Changing a nanobody against a Helicobacter transferase

The target was a bacterial transferase hexapeptide repeat protein from Helicobacter, possibly a single domain of it: MVFIGDRVAIATNVTLICDSNPNNSHLKNFTKIQERLIYTKKIIIESDCWIGANATILGGVKIGQYSIVGAGSVVTTDVDSYSIYAGVPARKLRSIR

The starting nanobody, numbered sequentially like the target: EVQLVESGGGLVQTGDSLRLSCAASGSTSSILVMAWFRQAPGKQRELVARVFIGGSTNYADFAKVRFTISRDTAKQTVYLQMSSLRPEDTAVYYCAVIGLYYDYWGQGTQVTVSS

Backbone model:
């Protein structure tokens, strides 16, 4: 499931990845890996965020309100509200005062 | 680098309106947030309002009703329209710009509201 709040700006070519299923690969034959790799997770993008072009958002991530995700970033963990994150993997660059 | 030129401050009476302007130049494609802050004598600098690259705005509680922030993206100019001014609004008002890596500040413009 993807939830997107009000006034969220999403630039071109942003990818939201809500699930991962290794059952189409040889990795499915490793029971512990299969149990850890098969999931469906929601993405939450709170209101008033800006998500830069070509960013990738992984499942289970919450992007807090009034935050900015830099172009080309890969977001693997939650993004704090009123913050700027960028990079691969995305890291907090600074807070928005 | 971003350079900021502020204008519009001055002496006004209680109840008057005033519009502050701040023009940004230089590396303006890197601007993520434009904001107004104010600092009264003996007080800490405080946020008044800010406008984000996507158009969203955020106001301090004292400013929500009486002040409006807006941005002209073609001119890279941010405005603060202040209405129903009160003596408590007397302060130096600073324009600020938040980029990806750096913040930039104007020199400030004095607003004085007399009784």
């Amino acid at each position: 499931m993807v939830f997107i709040g009000d006034r969220v700006a999403i630039a071109t070519n942003v990818t939201l990845i809500c699930d991962s299923n290794p059952n189409n690969s040889h990795l499915k034959n490793f029971t512990k890996i299969q149990e850890r790799l098969i999931y469906t997770k929601k993405i939450i993008i709170e209101s008033d965020c800006w998500i830069g072009a070509n960013a990738t958002i992984l499942g289970g991530v919450k992007i807090g309100q009034y935050s900015i995700v830099g172009a080309g970033s890969v977001v693997t963990t939650d993004v704090d509200s009123y913050s700027i994150y960028a990079g691969v993997p995305a890291r907090k660059l600074r807070s928005i005062r | 680098e971003v350079q900021l030129v502020e204008s519009g401050g001055g002496l006004v009476q209680t109840g008057d309106s005033l519009r502050l302007s701040c023009a940004a130049s230089g590396s303006t494609s890197s601007i993520l947030v434009m904001a107004w802050f104010r600092q009264a004598p003996g007080k800490q600098r405080e946020l008044v309002a800010r406008v984000f690259i996507g158009g969203s705005t955020n106001y301090a509680d004292f400013a929500k009703v009486r002040f409006t922030i807006s941005r002209d993206t073609a001119k890279q100019t941010v405005y603060l329209q202040m209405s129903s001014l009160r003596p408590e609004d007397t302060a130096v008002y600073y324009c600020a710009v938040i980029g990806l890596y750096y913040d930039y500040w104007g020199q400030g413009t004095q607003v004085t509201v007399s009784s």

Every structure and effect on binding described here came from computer prediction, and none was measured.

The first trial changed the binder's isoleucine 53 to proline in CDR2, and leucine 100 to phenylalanine and tyrosine 102 to arginine in CDR3. On the target, Ile53 had rested against Trp50, Leu100 had touched Leu93, and Tyr102 had grazed Arg94. Predicted affinity was higher, and this became the working design. Pro53 added contact with the target's Ile68, Phe100 reached Gly70 and Ile84 as well as Leu93, and Arg102 formed a backbone hydrogen bond with Arg94. Fuller hydrophobic coverage probably helped, though no change was tested alone.

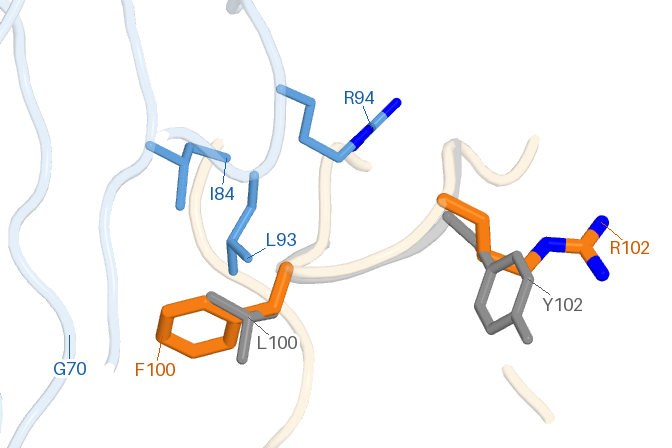
Leucine 100 to phenylalanine and tyrosine 102 to arginine, with old side chains gray, new ones orange, and target Gly70, Ile84, Leu93 and Arg94 blue. Only one of the repeated predictions is pictured each time, with dashes for its possible hydrogen bonds; a bond that most other predictions lack is treated as absent in the text.

The second trial changed valine 33 to serine in CDR1, proline 53 to glutamate, and asparagine 58 to threonine in CDR2. These had touched the target's Ile96, its Trp50 and Ile68, and its Tyr66, respectively. Computed binding went down sharply, and the nanobody could not be placed reliably. Polar side chains probably suited those hydrophobic partners poorly.

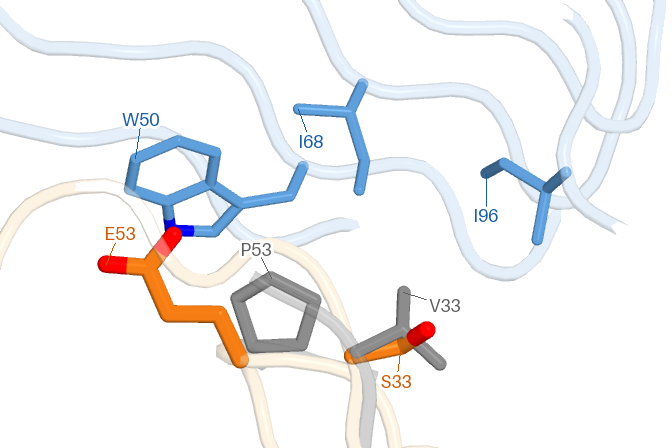
Proline 53 to glutamate and valine 33 to serine, overlaid on the earlier pose near target Trp50, Ile68 and Ile96.

Next, isoleucine 98 and tyrosine 101 in CDR3 both went to serine. Ile98 had brushed the target's Ile84, Arg94, Ile96 and Arg97, while Tyr101 had leaned on Leu93. The variant ranked far lower. Ser98 made no lasting contact, Ser101 only grazed Arg94, and the binder's Gly99 lost its backbone hydrogen bond to that arginine. The larger side chains may have braced the loop.

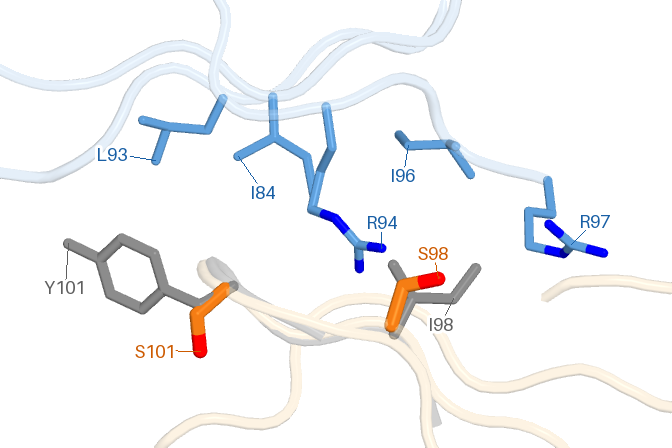
Isoleucine 98 and tyrosine 101 to serine, near target Ile84, Leu93, Arg94, Ile96 and Arg97.

The fourth trial changed leucine 32 to aspartate in CDR1, and glycine 99 to leucine and aspartate 103 to tryptophan in CDR3. Leu32 had contacted the target's Ile68 and Ile84, Gly99 had bonded to Arg94, and Asp103 had formed salt bridges with Arg94 and Arg97. The set was predicted to diminish binding greatly and gave no dependable complex. Burying a charge, crowding the loop or removing the salt bridges could each have contributed.

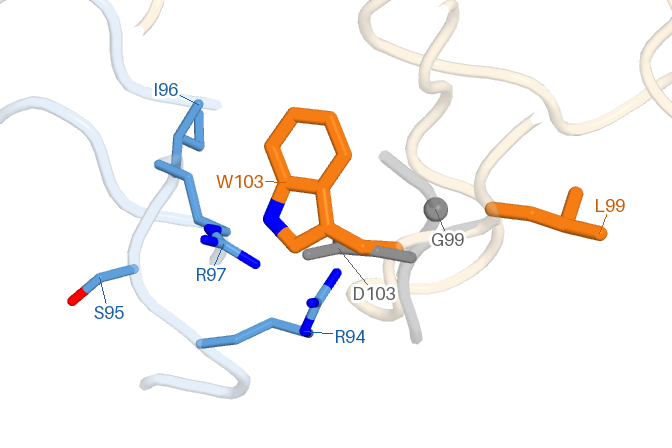
Aspartate 103 to tryptophan and glycine 99 to leucine, overlaid on the earlier pose near target Arg94, Ile96 and Arg97.

The fifth trial changed serine 56 to arginine in CDR2, asparagine 58 to histidine, and isoleucine 98 to tryptophan. Ser56 had hydrogen-bonded to the target's Asp48, Asn58 had touched Tyr66, and Ile98 had made only glancing contacts. Predicted affinity was much lower, with the pose left uncertain. All three replacements were larger, so crowding was plausible.

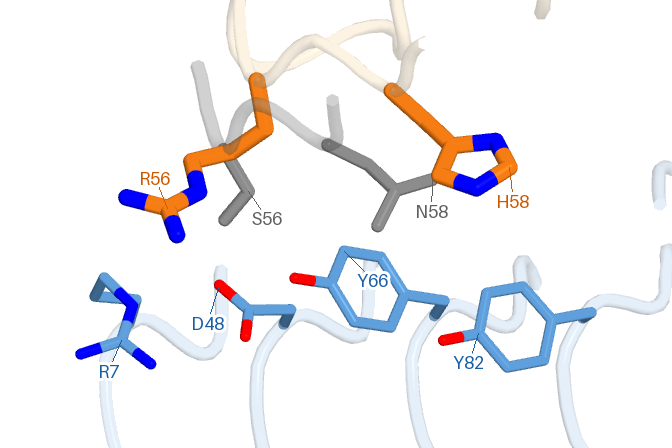
Serine 56 to arginine and asparagine 58 to histidine, near target Arg7, Asp48, Tyr66 and Tyr82.

The sixth trial changed asparagine 58 to arginine, tyrosine 101 to glutamate, and arginine 102 to leucine. Their target partners had been Tyr66, Leu93 and Arg94, respectively. This variant ranked lower. Arg58 kept Tyr66 and gained packing and a hydrogen bond with Tyr82. Glu101 and Leu102 both made backbone hydrogen bonds with Arg94, but position 101 no longer covered Leu93. Elsewhere, the binder's Arg50 traded Tyr82 for Ile96, and its Thr57 lost a backbone bond to Tyr66. Uncovering Leu93 may have outweighed the gains.

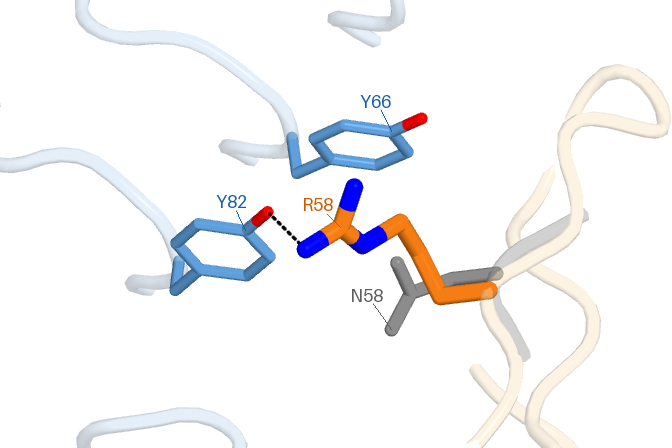
Asparagine 58 to arginine, near target Tyr66 and Tyr82.

Then came phenylalanine 52 to leucine in CDR2, with arginine 102 to lysine. Phe52 had nestled among the target's Tyr66, Tyr82 and Ile96, and Arg102 had held the backbone bond with Arg94. Computed binding went down steeply, and no convincing pose emerged. Lysine retained the charge and backbone, making the missing aromatic ring the likelier cause.

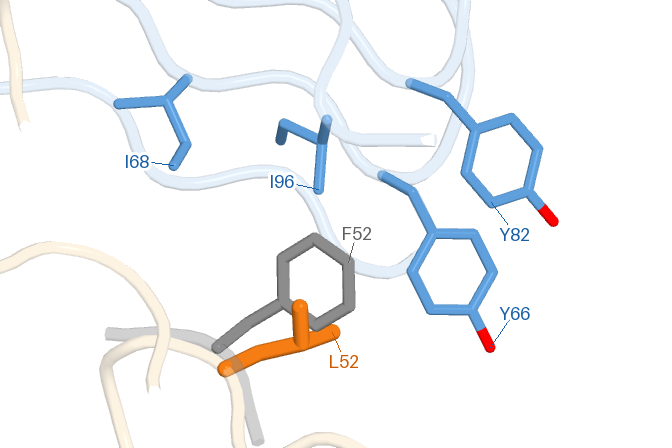
Phenylalanine 52 to leucine, near target Tyr66, Ile68, Tyr82 and Ile96.

The eighth trial changed proline 53 to methionine and aspartate 103 to glutamine. The proline had lain against the target's Trp50 and Ile68, and the aspartate had paired with Arg94 and Arg97. The variant ranked much lower and lacked a reliable placement. Neutral glutamine could not form salt bridges, and methionine may have loosened CDR2.

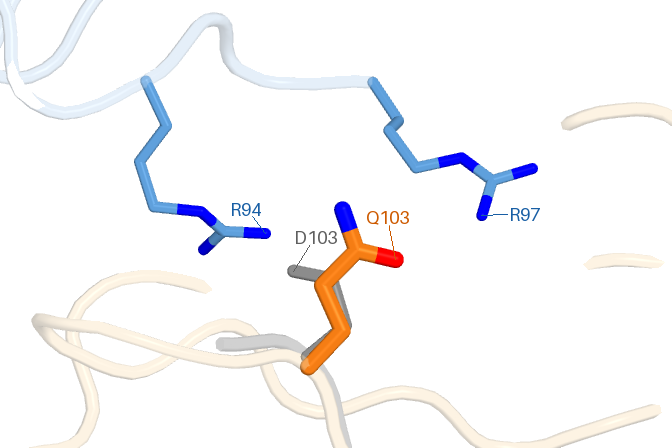
Aspartate 103 to glutamine, overlaid on the earlier pose near target Arg94 and Arg97.

The ninth trial changed serine 56 to threonine and arginine 102 to proline, at positions bonded to the target's Asp48 and Arg94. Predicted affinity was far lower, and the binding geometry was unresolved. Threonine kept a hydroxyl, whereas proline, lacking a backbone amide hydrogen, may have disrupted the pairing with Arg94.

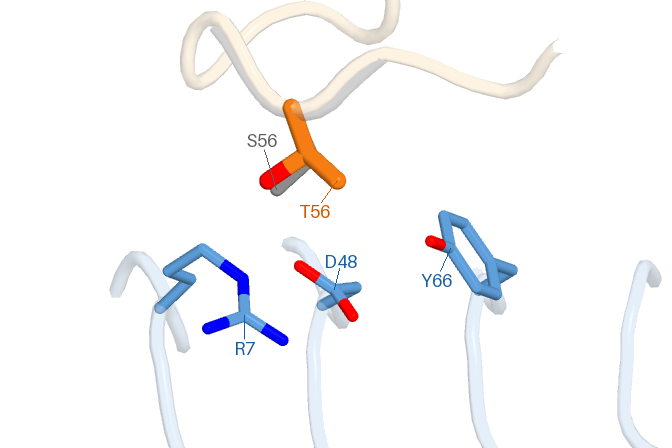
Serine 56 to threonine, overlaid on the earlier pose near target Arg7, Asp48 and Tyr66.

The tenth trial combined leucine 32 to aspartate, isoleucine 98 to phenylalanine, and aspartate 103 to threonine. Leu32 had covered the target's Ile68 and Ile84, Ile98 had skimmed Ile96 and its neighbors, and Asp103 had engaged both Arg94 and Arg97. These changes were predicted to diminish binding severely, leaving no trustworthy pose. As in the fourth trial, a charge on hydrophobic surface and lost salt bridges were both suspects.

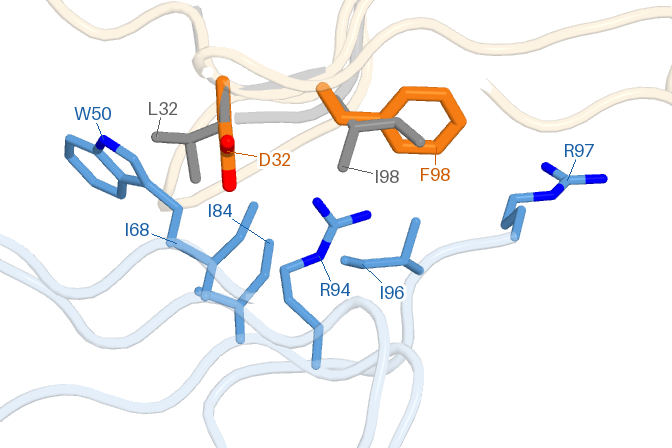
Leucine 32 to aspartate and isoleucine 98 to phenylalanine, overlaid on the earlier pose near target Ile68, Ile84 and Ile96.

Leucine 32 to alanine was then paired with phenylalanine 52 to tyrosine. The leucine had met the target's Ile68 and Ile84, and the phenylalanine Tyr66, Tyr82 and Ile96. Computed binding went down a long way, with no settled pose. Alanine may have left a gap, or the added hydroxyl may not have fitted.

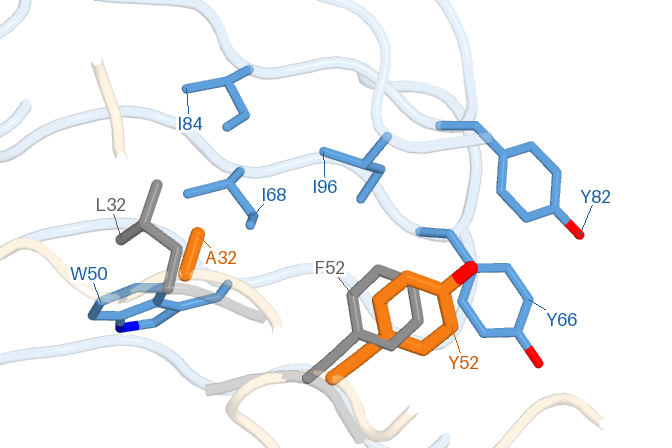
Phenylalanine 52 to tyrosine and leucine 32 to alanine, near target Tyr66, Ile68, Tyr82, Ile84 and Ile96.

The twelfth trial changed arginine 50 to aspartate in CDR2 and phenylalanine 52 to valine. Arg50 had touched the target's Tyr82 and Arg97 and hydrogen-bonded to the backbone of Ile96 and Arg97, beside Phe52's contacts with Tyr66, Tyr82 and Ile96. The pair ranked far lower and could not be positioned with confidence. Aspartate could not donate those bonds, and valine was probably too small to replace the ring.

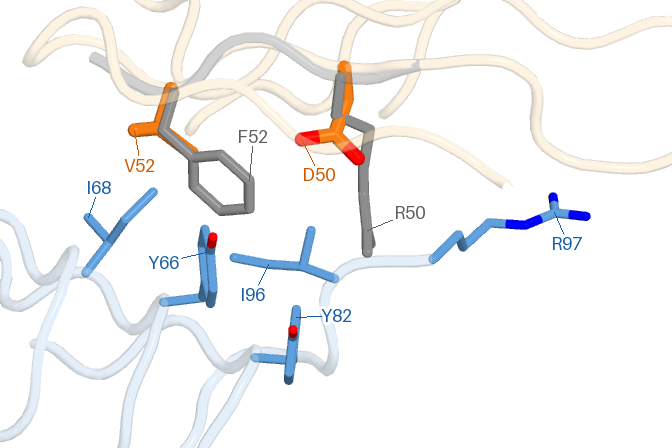
Arginine 50 to aspartate and phenylalanine 52 to valine, overlaid on the earlier pose near target Tyr66, Tyr82, Ile96 and Arg97.

The thirteenth trial changed glycine 54 to proline and asparagine 58 to glutamine, both in CDR2. Gly54 had scarcely reached the target's Ala9 and Trp50, and Asn58 had touched Tyr66. The pair was predicted to boost binding and joined the working design. Pro54 sat against Ala9, Asp48 and Trp50, while Gln58 kept Tyr66 and added packing and a hydrogen bond with Tyr82. The binder's Arg50 lost Tyr82, and Thr57 lost its bond to Tyr66. Arg58 had made the same contacts in a variant that ranked lower, so proline's added surface and rigidity may have mattered, although neither change was isolated.

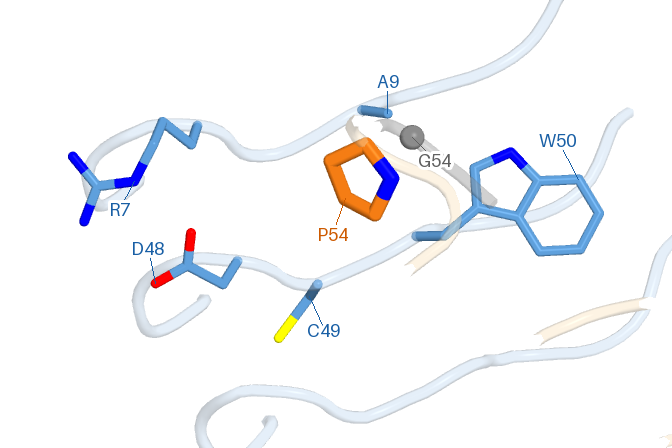
Glycine 54 to proline, near target Ala9, Asp48 and Trp50.

The fourteenth trial changed valine 33 to threonine and proline 54 to valine. Val33 had touched the target's Ile96, and Pro54 its Ala9, Asp48 and Trp50. Predicted affinity was much lower, and the pose became unreliable. A hydroxyl beside Ile96 or a more flexible CDR2 could have been responsible.

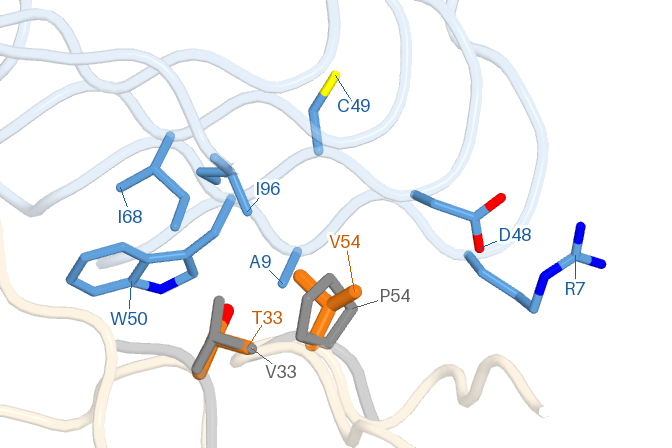
Proline 54 to valine and valine 33 to threonine, overlaid on the earlier pose near target Ala9, Asp48, Trp50 and Ile96.

Next came serine 56 to proline and tyrosine 101 to arginine. Ser56 had hydrogen-bonded to the target's Asp48, and Tyr101 had covered Leu93. Computed binding went down markedly. Pro56 touched Arg7 and Asp48 without the hydrogen bond, Arg101 only brushed Arg94, and the binder's Pro54 lost contact with Asp48. Giving up both the bond and the cover over Leu93 probably hurt.

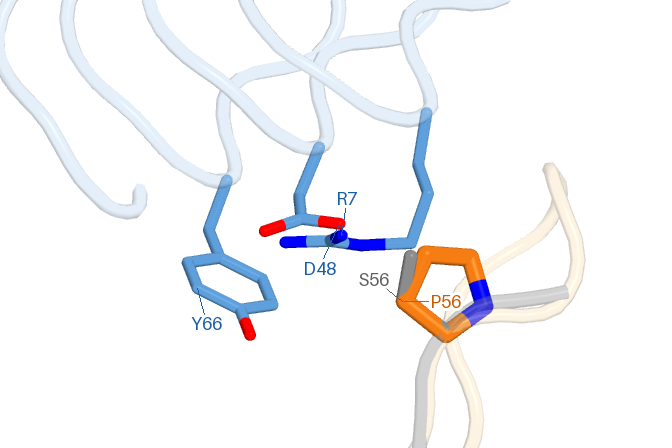
Serine 56 to proline, near target Arg7, Asp48 and Tyr66.

The sixteenth trial changed phenylalanine 52 to isoleucine, glycine 99 to aspartate, and arginine 102 to leucine. Phe52 had contacted the target's Tyr66, Tyr82 and Ile96, and the other two had made backbone bonds with Arg94. The variant ranked far lower, with no credible pose. Leu102 had kept its bond in the sixth trial, which cast more suspicion on the lost ring or the new side chain at 99.

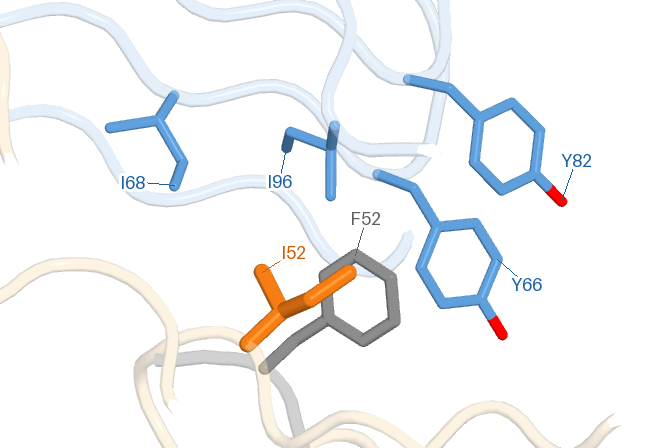
Phenylalanine 52 to isoleucine, near target Tyr66, Ile68, Tyr82 and Ile96.

The best design came from the thirteenth trial and carried the changes to Pro53, Pro54, Gln58, Phe100 and Arg102. It ranked far higher than the start, with moderate confidence in its predicted interface.

Its sequence was: EVQLVESGGGLVQTGDSLRLSCAASGSTSSILVMAWFRQAPGKQRELVARVFPPGSTQYADFAKVRFTISRDTAKQTVYLQMSSLRPEDTAVYYCAVIGFYRDYWGQGTQVTVSS

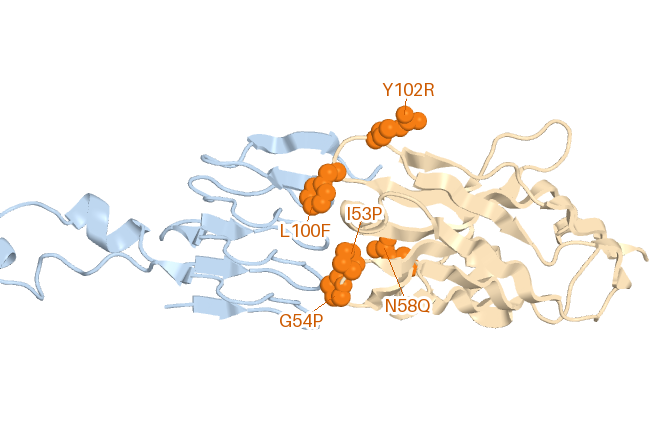
The final complex, with the target pale blue, the binder pale orange, and side chains differing from the start as orange spheres.

Although changes were always tested in groups, the predictions favored broad hydrophobic coverage of this target. The binder's Leu32 and Val33 covered the target's Trp50, Ile68, Ile84 and Ile96, and Phe52 sat among Tyr66, Tyr82 and Ile96. Compact prolines at 53 and 54 met Trp50, while aromatic rings at 100 and 101 met Leu93. The favored polar features were a small hydrogen-bonding residue at 56 for the target's Asp48, glutamine at 58 for Tyr82, backbone bonds from 99 and 102 to Arg94, and a negative charge at 103 for that same arginine.

The predictions argued against small or polar replacements at 32 and 33, losing the aromatic ring at 101, removing the charge at 103, and adding a side chain at 99. Every variant that replaced Phe52 ranked far lower, even with tyrosine. The binder's Arg50 ended close to the like-charged target Arg97, but the only variant that reversed its charge also lost Phe52, leaving that position unsettled.